An antibody Fv against a bacterial HMA domain

The starting design was an antibody Fv modeled against the helical face of a bacterial heavy-metal-associated (HMA) domain-containing protein. Its light chain lay along one helix, while the second heavy-chain loop, CDR-H2, reached across to the other.

Target: MTGTIQYAVPGMHCGHCERAVKEELAAVAGVSAVDVDLETKLVTVSGDALDDRPLRAAIEAAGYDAA

Starting design: VH: EVQLQQSGPELVKPGASVKISCKASGYDFTKYAMNWVKQSHGKNLEWIGLIRPKLDFTRYNQKFKGKATLTVDKSSRTAYMELLSLTSEDSAVYYCARGLHKGYPGGVWGAGTTVTVSS VL: DIQMTQTTSSLSASLGDRVTISCRASQDVEEILHWYQQKPDGTVNLLIFYADELESGVPSRFSGSGSGTDYSLTISNLEQEDIATYFCQQSISRSRTFGGGTKLEIK

Structure prediction before any mutation:
């Protein structure tokens, strides 16, 4: 099913951070779009059959914690 | 120092399989994805896929689904790629390459493993 | 898949020259684009990541620029050690893809 999952990633402070998070999330199964808002520190992941566990692992692989 | 040590060259017959290794040292193996890349004819680079050792998650280029299988052994900090049902089209140099991680020096590539498929 | 095109397959220049290698994506890659150097012995080094960020230990005569679909790698003050093939690579999509490479030779 198509859906969205949103993560708070408070450690993101710059465009480099946004690119790292997008790169790692793009490799996760089912992801079709990633939106990063550096002011709110929210990462919105859109896709089909999204699984919380690999998405959080991707954010951690980018160097950040998802709240 | 970060190093990726790949297994030695392989000469194999068509229809066989081969499993090549990539041993990592000098960093936390579980923090980085391990990528695999094929280089044909010393020229064209193709991304095969990646594996994240922490959760054993894999992602494959659709072209290589069914051809390549990626695994890790976390205790030995070694990544593996198995290539199945080999043909001459699989003759290439195969690289492992560590992904980028914020706060650490960038990607590191292994020296490559040559696979030659001949009758 | 996103196609990455390096229209110049080989390039010849003199020591001390400034060269620019181009890379074009079939769609916007949002600066999630990396440059690699492959030496004649097969050794691959990351030079530039995220379009314009210099990897640690890479000489400052290497620089990257671009946005959207058009990216470039610039090498100033060419040295003998810069003989290599240079590849761009996007990582914005599910399938990462490489350009065809640009081989740099020194006259």
């Amino acid at each position: 099913m198509t859906g969205t999952i949103q993560y708070a990633v408070p450690g993101m402070h710059c465009g480099h951070c946004e690119r790292a998070v997008k790169e790692e999330l793009a490799a996760v199964a089912g992801v079709s779009a990633v939106d990063v808002d550096l002011e709110t520190k929210l990462v919105t992941v859109s896709g089909d059959a999204l699984d919380d566990r690999p998405l959080r692992a991707a954010i951690e692989a980018a160097g950040y914690d998802a709240a | 120092e970060v190093q990726l040590q790949q297994s030695g060259p392989e000469l194999v017959k068509p229809g066989a399989s081969v499993k090549i290794s990539c041993k990592a040292s000098g960093y936390d193996f579980t923090k980085y994805a391990m990528n695999w890349v094929k280089q044909s004819h010393g020229k064209n680079l193709e991304w095969i896929g990646l594996i994240r050792p922490k959760l054993d998650f894999t992602r494959y280029n659709q072209k290589f689904k069914g051809k390549a299988t990626l695994t890790v052994d976390k205790s030995s900090r070694t990544a593996y790629m198995e290539l199945l049902s080999l043909t001459s089209e699989d003759s290439a140099v195969y690289y492992c390459a560590r992904g980028l991680h914020k706060g650490y020096p960038g990607g590191v590539w292994g020296a490559g493993t040559t696979v030659t498929v001949s009758s | 898949d996103i196609q990455m095109t390096q229209t110049t397959s080989s390039l010849s220049a003199s020591l001390g020259d400034r060269v620019t290698i181009s890379c074009r994506a079939s769609q916007d890659v949002e600066e999630i684009l990396h440059w690699y150097q492959q030496k004649p012995d097969g050794t691959v080094n990351l030079l530039i990541f995220y379009a314009d960020e210099l990897e640690s230990g890479v000489p400052s005569r290497f620089s990257g620029s671009g946005s959207g679909t058009d990216y470039s790698l610039t090498i100033s003050n060419l040295e003998q050690e810069d003989i290599a093939t240079y590849f761009c690579q996007q990582s914005i999509s599910r399938s990462r893809t490489f350009g065809g490479g640009t081989k740099l030779e020194i006259k």

All complexes described here were modeled, and every binding outcome is a prediction drawn from them, with nothing measured. Binder residues carry the prefix H: or L: for the heavy or light chain, and target residues have no prefix. Numbering is sequential along each chain. Each mutant was made from, and compared with, the best design up to that point, called the parent.

The light chain converged on Glu23, which received hydrogen bonds from L:His34, L:Tyr50 and L:Ser91. L:Tyr50 also lay against His16, Arg19 and Ala20, and L:Ile32 against Arg19, Lys22 and Glu23. Around them, L:Glu30 formed a salt bridge with Lys22, L:Glu31 leaned on Arg19, L:Glu53 hydrogen-bonded to His16, and L:Ile92 touched Lys22. In CDR-H2, H:Arg52 and H:Lys54 formed salt bridges with Glu24 and Glu60, respectively. H:Leu55 rested on Ala57, H:Phe57 on Pro54, and H:Arg59 on Ala27 and Ala29.

The H:L55I mutant was predicted to bind worse than the starting design. The leucine had covered Ala57, and with isoleucine the complex could not be placed reliably. Isoleucine is equally hydrophobic but branches closer to the backbone, so it may have fitted this version of the loop poorly, although no contacts were available to show it.

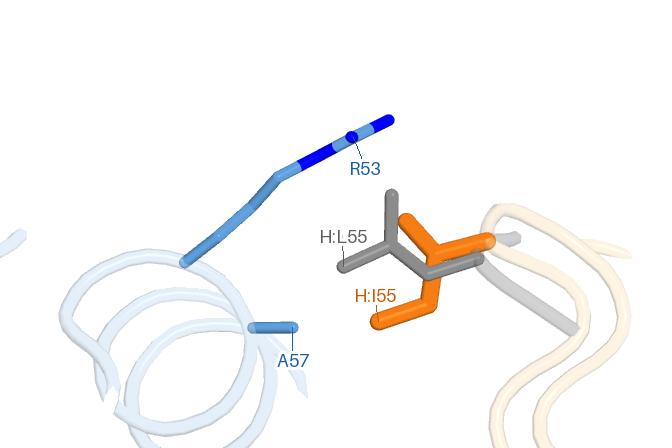
H:L55I laid onto the parent's pose near Arg53 and Ala57, with the old side chain gray, the new one orange and the target's residues blue. Throughout, dashed lines are the polar contacts of just the one model drawn; the discussion ignores those that don't recur across predictions.

The double mutant H:F57I + H:K102Q ranked about level with the parent. Isoleucine gave up the ring's contact with Pro54 and only grazed Ala57. In CDR-H3, the lysine had just brushed Ala62, whereas glutamine settled against Gly63. A small loss may have offset a small gain, or neither change may have mattered much. The parent was retained.

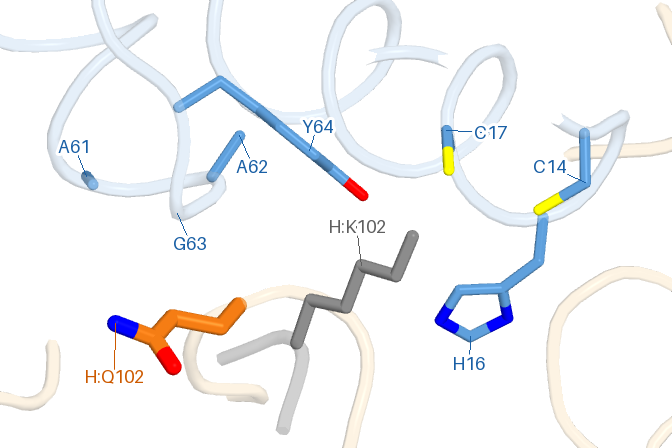
H:K102Q near His16, Ala62, Gly63 and Tyr64.

H:K102F gave a predicted loss. Lysine had contributed little direct contact beside Ala62, yet the phenylalanine mutant had no dependable pose. A broad, rigid ring may be harder to accommodate at this edge than a flexible polar chain.

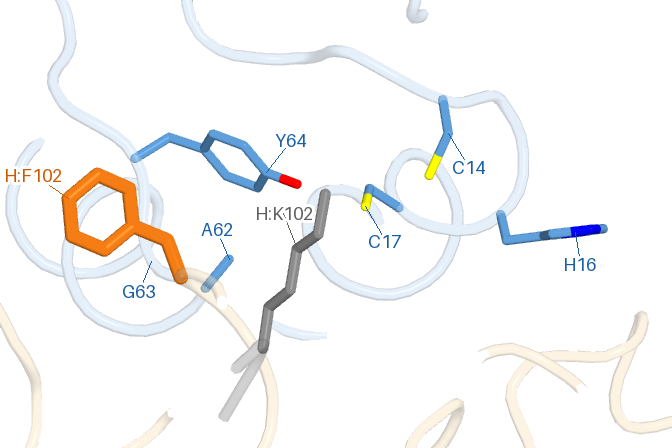
H:K102F near Cys14, His16, Cys17, Ala62 and Tyr64.

With L:E30R, the Fv was less likely to bind, by the model. The glutamate in CDR-L1 had paired with Lys22, and the mutant's placement was uncertain. Reversing the charge would remove that salt bridge and set two positive groups side by side, a plausible cause of the loss.

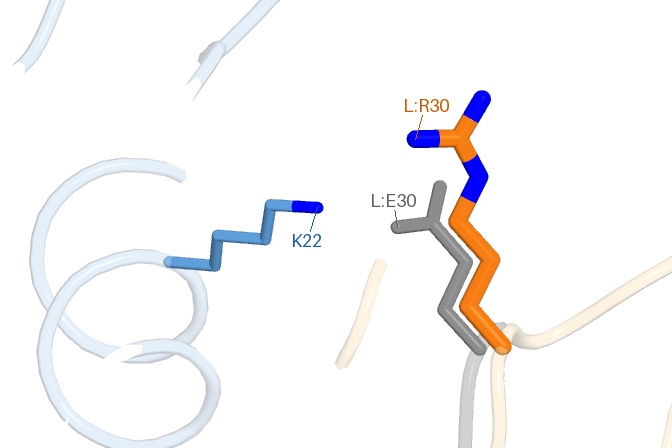
L:E30R laid onto the parent's pose beside Lys22.

The pair H:R52S + L:I92F ranked lower than the parent. No trustworthy pose emerged. Serine is too short and lacks the charge to replace the arginine's salt bridge with Glu24, while phenylalanine put a larger group where the CDR-L3 isoleucine had met Lys22. Either could have been responsible.

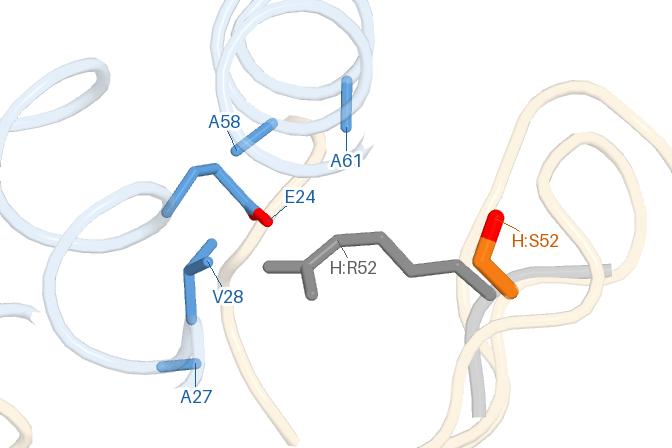
H:R52S laid onto the parent's pose near Glu24, Ala27, Val28, Ala58 and Ala61.

H:K102P left predicted binding essentially unchanged. Proline nestled against Ala20 and Ala62, where lysine had made only a glancing contact, and a salt bridge appeared between L:Asp52 and Arg19. The added contacts brought no evident advantage, and the starting design remained the parent.

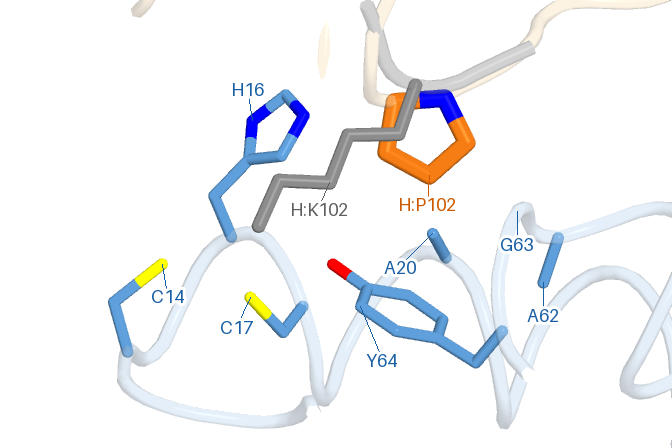
H:K102P near His16, Ala20, Ala62 and Tyr64.

L:S91N produced a predicted gain. Like the serine before it, the CDR-L3 asparagine lay against Glu23 and hydrogen-bonded to it. Elsewhere, L:Glu53 acquired a salt bridge with Arg19. The longer amide side chain may have met the carboxylate at a better distance or angle, but the local contacts alone did not distinguish the two residues. This mutant became the parent.

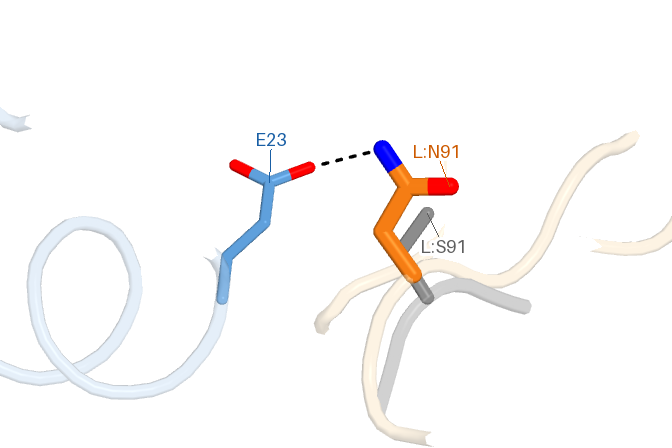
L:S91N beside Glu23.

The combination H:F57Y + H:H101R was predicted to bind better. In the parent, H:Phe57 lay on Arg53 and Pro54. Tyrosine kept Pro54, exchanged Arg53 for Val28, and hydrogen-bonded to the backbone of Ala29, something the bare phenyl ring could not do. In CDR-H3, histidine had touched Gly63, and the longer arginine kept that contact, added Ala61, and hydrogen-bonded to the backbone of Glu60. H:Lys102 also gained a backbone-to-backbone hydrogen bond with Ala62, and H:Leu55 came to rest on Ala57.

Both new side chains thus found main-chain partners near the ends of the target's helices, where small residues can leave the backbone accessible. Their separate contributions could not be resolved, and both were carried forward.

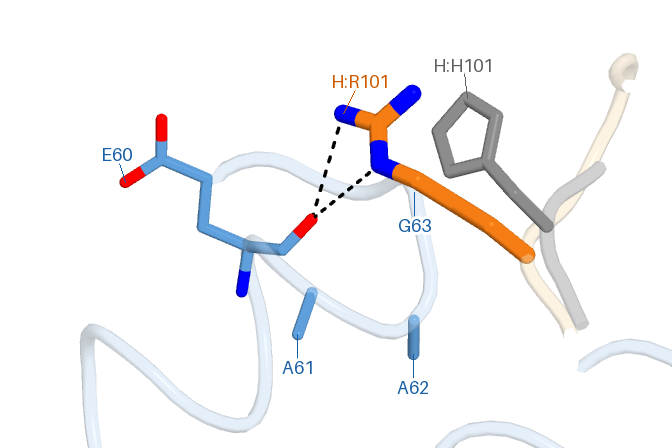
H:H101R beside Glu60, Ala61, Ala62 and Gly63.

A large predicted loss followed H:L55A + H:Y57W. Leucine had spanned Arg53 and Ala57, but alanine made no lasting contact with the target. Tryptophan still covered Val28 and Pro54, though without the hydrogen bond to Ala29, and H:Arg101 lost touch with Ala61. The larger ring evidently did not compensate for the missing packing and hydrogen bond, but the blame could not be divided between the mutations.

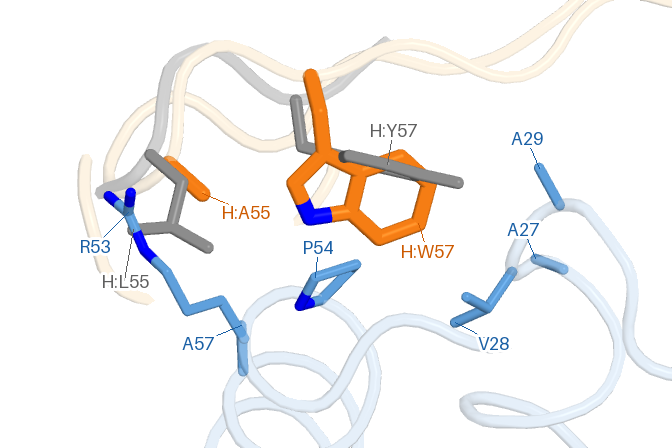
H:L55A + H:Y57W near Val28, Ala29, Arg53, Pro54 and Ala57.

The reversion L:N91S ranked lower. Serine again touched Glu23 and hydrogen-bonded to it, as asparagine had, and H:Lys102 even gained contact with Gly63. The contacts did not explain the loss, but the model had now preferred asparagine in two backgrounds, and it stayed.

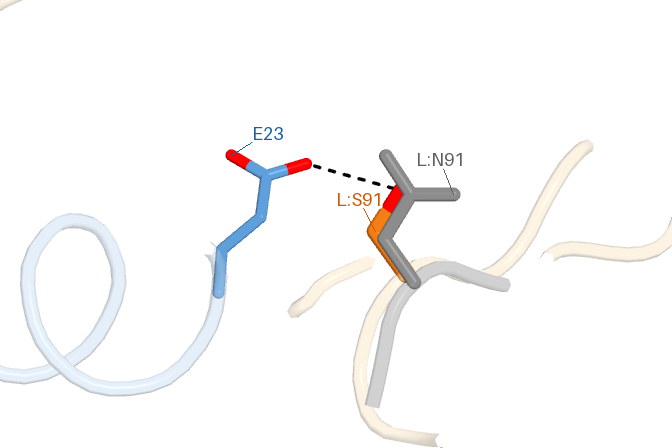
L:N91S beside Glu23.

H:L100E + L:H34F was far less likely to bind, by the model. The mutant yielded no credible pose. The CDR-H3 leucine had sat at the fringe of Glu23, Glu24 and Ala61, so glutamate would bring negative charge toward an already acidic patch. Phenylalanine, meanwhile, could not supply the hydrogen bond that L:His34 made to Glu23. Both changes were chemically unpromising, and neither was tested alone.

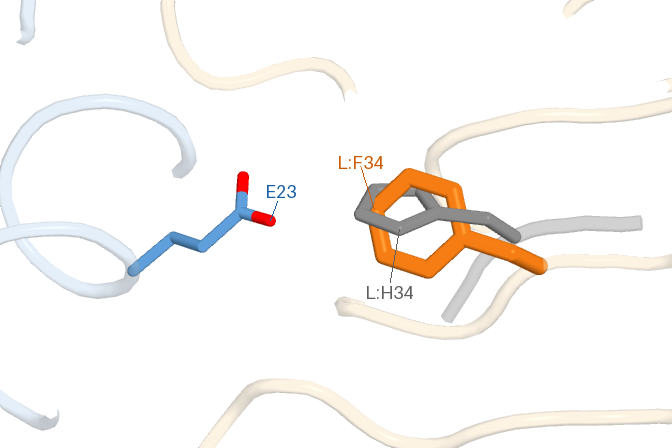
L:H34F beside Glu23.

The single mutation H:L50E caused a steep predicted loss. This CDR-H2 leucine had only skimmed Ala27, yet with glutamate the model found no reliable arrangement. So light a contact hardly explained the result. A carboxylate may have been poorly tolerated next to a nonpolar part of the target, or it may have disturbed the Fv's own packing.

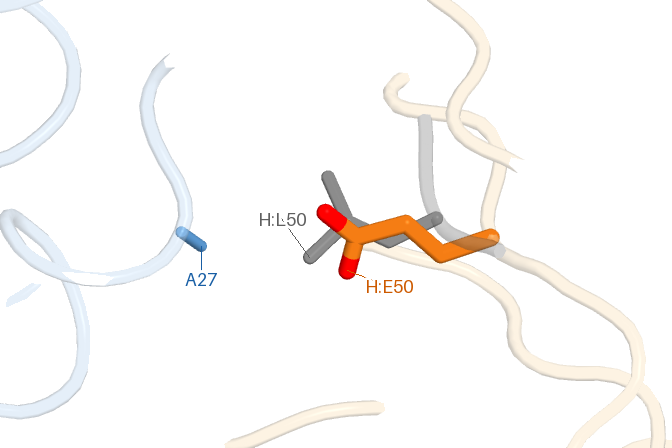
H:L50E near Ala27.

L:I32L was predicted to bind much worse. The CDR-L1 isoleucine had fitted against Arg19, Lys22 and Glu23, whose side chains offer nonpolar stems beneath their charged tips. With leucine the pose became uncertain. Since the two residues are isomers, shape was a likelier cause than size or hydrophobicity.

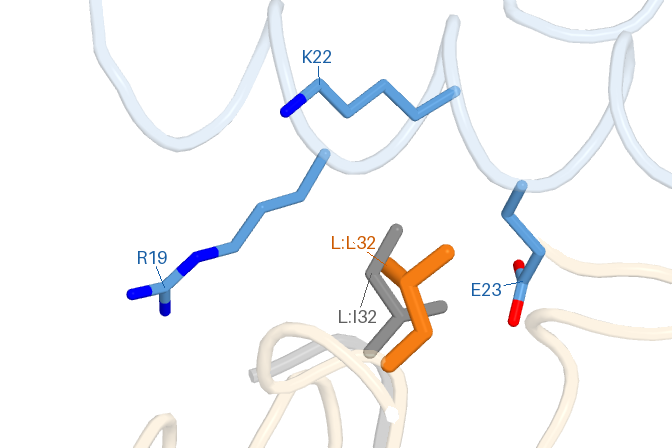
L:I32L beside Arg19, Lys22 and Glu23.

H:L55I, made this time in the parent carrying L:S91N + H:F57Y + H:H101R, ranked higher. Isoleucine retained the leucine's contacts with Arg53 and Ala57 and added Pro54. The same mutation had been a predicted loss in the starting design, so its value depended on its surroundings. Perhaps the intervening changes, including the nearby H:Tyr57, had positioned the loop to suit a β-branched side chain. The mutant became the new parent.

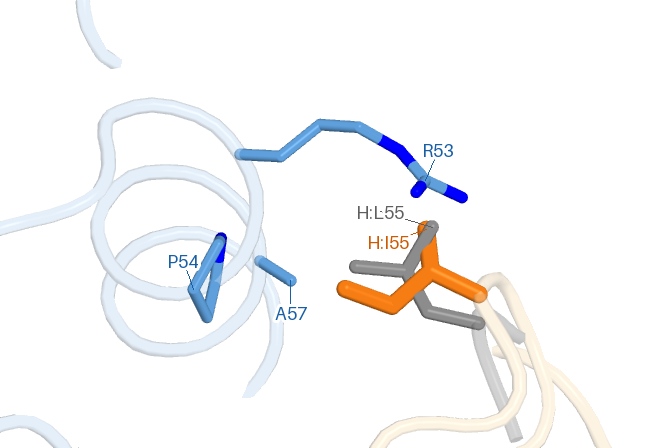
H:L55I beside Arg53, Pro54 and Ala57.

With H:K102T, the design was predicted to bind worse. In this parent, the lysine lay along Gly63 and Tyr64 while its backbone hydrogen-bonded to that of Ala62. Threonine kept the backbone bond and the Tyr64 contact and added a further hydrogen bond to the Ala62 backbone, and H:Arg59 gained one to the backbone of Ala27. The contact with Gly63 was lost, however. The shorter side chain may have covered this loop less well, and the extra hydrogen bonds did not rescue it. Lysine was retained.

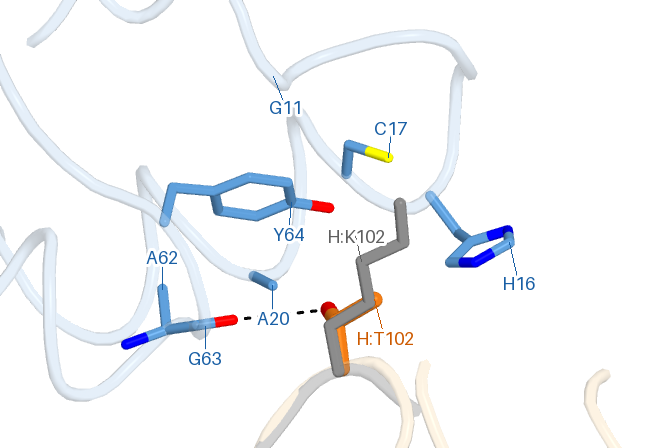
H:K102T near His16, Ala20, Ala62, Gly63 and Tyr64.

The best design overall carried H:L55I + H:F57Y + H:H101R + L:S91N. It ranked far higher than the starting design, and its interface was modeled with confidence.

Final design: VH: EVQLQQSGPELVKPGASVKISCKASGYDFTKYAMNWVKQSHGKNLEWIGLIRPKIDYTRYNQKFKGKATLTVDKSSRTAYMELLSLTSEDSAVYYCARGLRKGYPGGVWGAGTTVTVSS VL: DIQMTQTTSSLSASLGDRVTISCRASQDVEEILHWYQQKPDGTVNLLIFYADELESGVPSRFSGSGSGTDYSLTISNLEQEDIATYFCQQNISRSRTFGGGTKLEIK

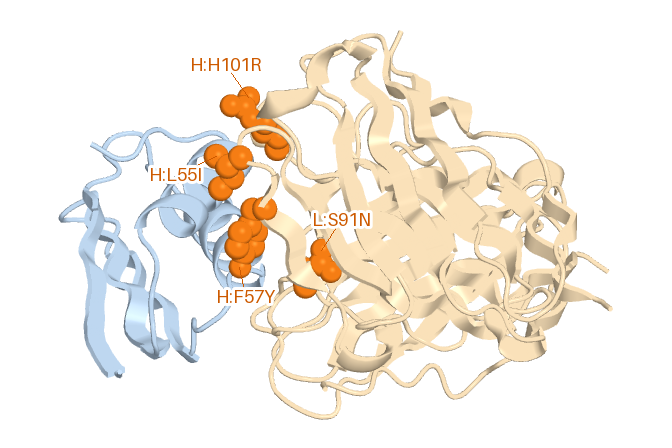
The final complex, with the target pale blue, the binder pale orange and the side chains that differ from the starting design shown as orange spheres.

The predictions favored a binder that surrounded Glu23 with hydrogen-bond donors, here L:His34, L:Tyr50 and L:Asn91, with asparagine preferred to serine. They also favored complementary charges: L:Glu30 opposite Lys22, H:Lys54 opposite Glu60, and H:Arg52 and L:Arg96 opposite Glu24. Nonpolar contacts called for particular shapes. L:Ile32 suited the stems of Arg19, Lys22 and Glu23, and H:Ile55 suited Arg53, Pro54 and Ala57 once the other mutations were present. The aromatic rings of L:Phe49 and L:Tyr50 covered His16.

At the edges, the favored design reached the target's backbone, with H:Tyr57 bonding to Ala29, H:Arg101 to Glu60, and the main chain of H:Lys102 to Ala62, while that lysine's long side chain lay over Gly63 and Tyr64. The model disfavored a positive charge facing Lys22, glutamate in place of H:Leu50, leucine in place of L:Ile32, and phenylalanine or threonine in place of H:Lys102. Less directly, the paired mutations argued against adding acid near Glu23 and Glu24, removing their polar partners, or trimming the CDR-H2 packing while giving up the tyrosine hydroxyl.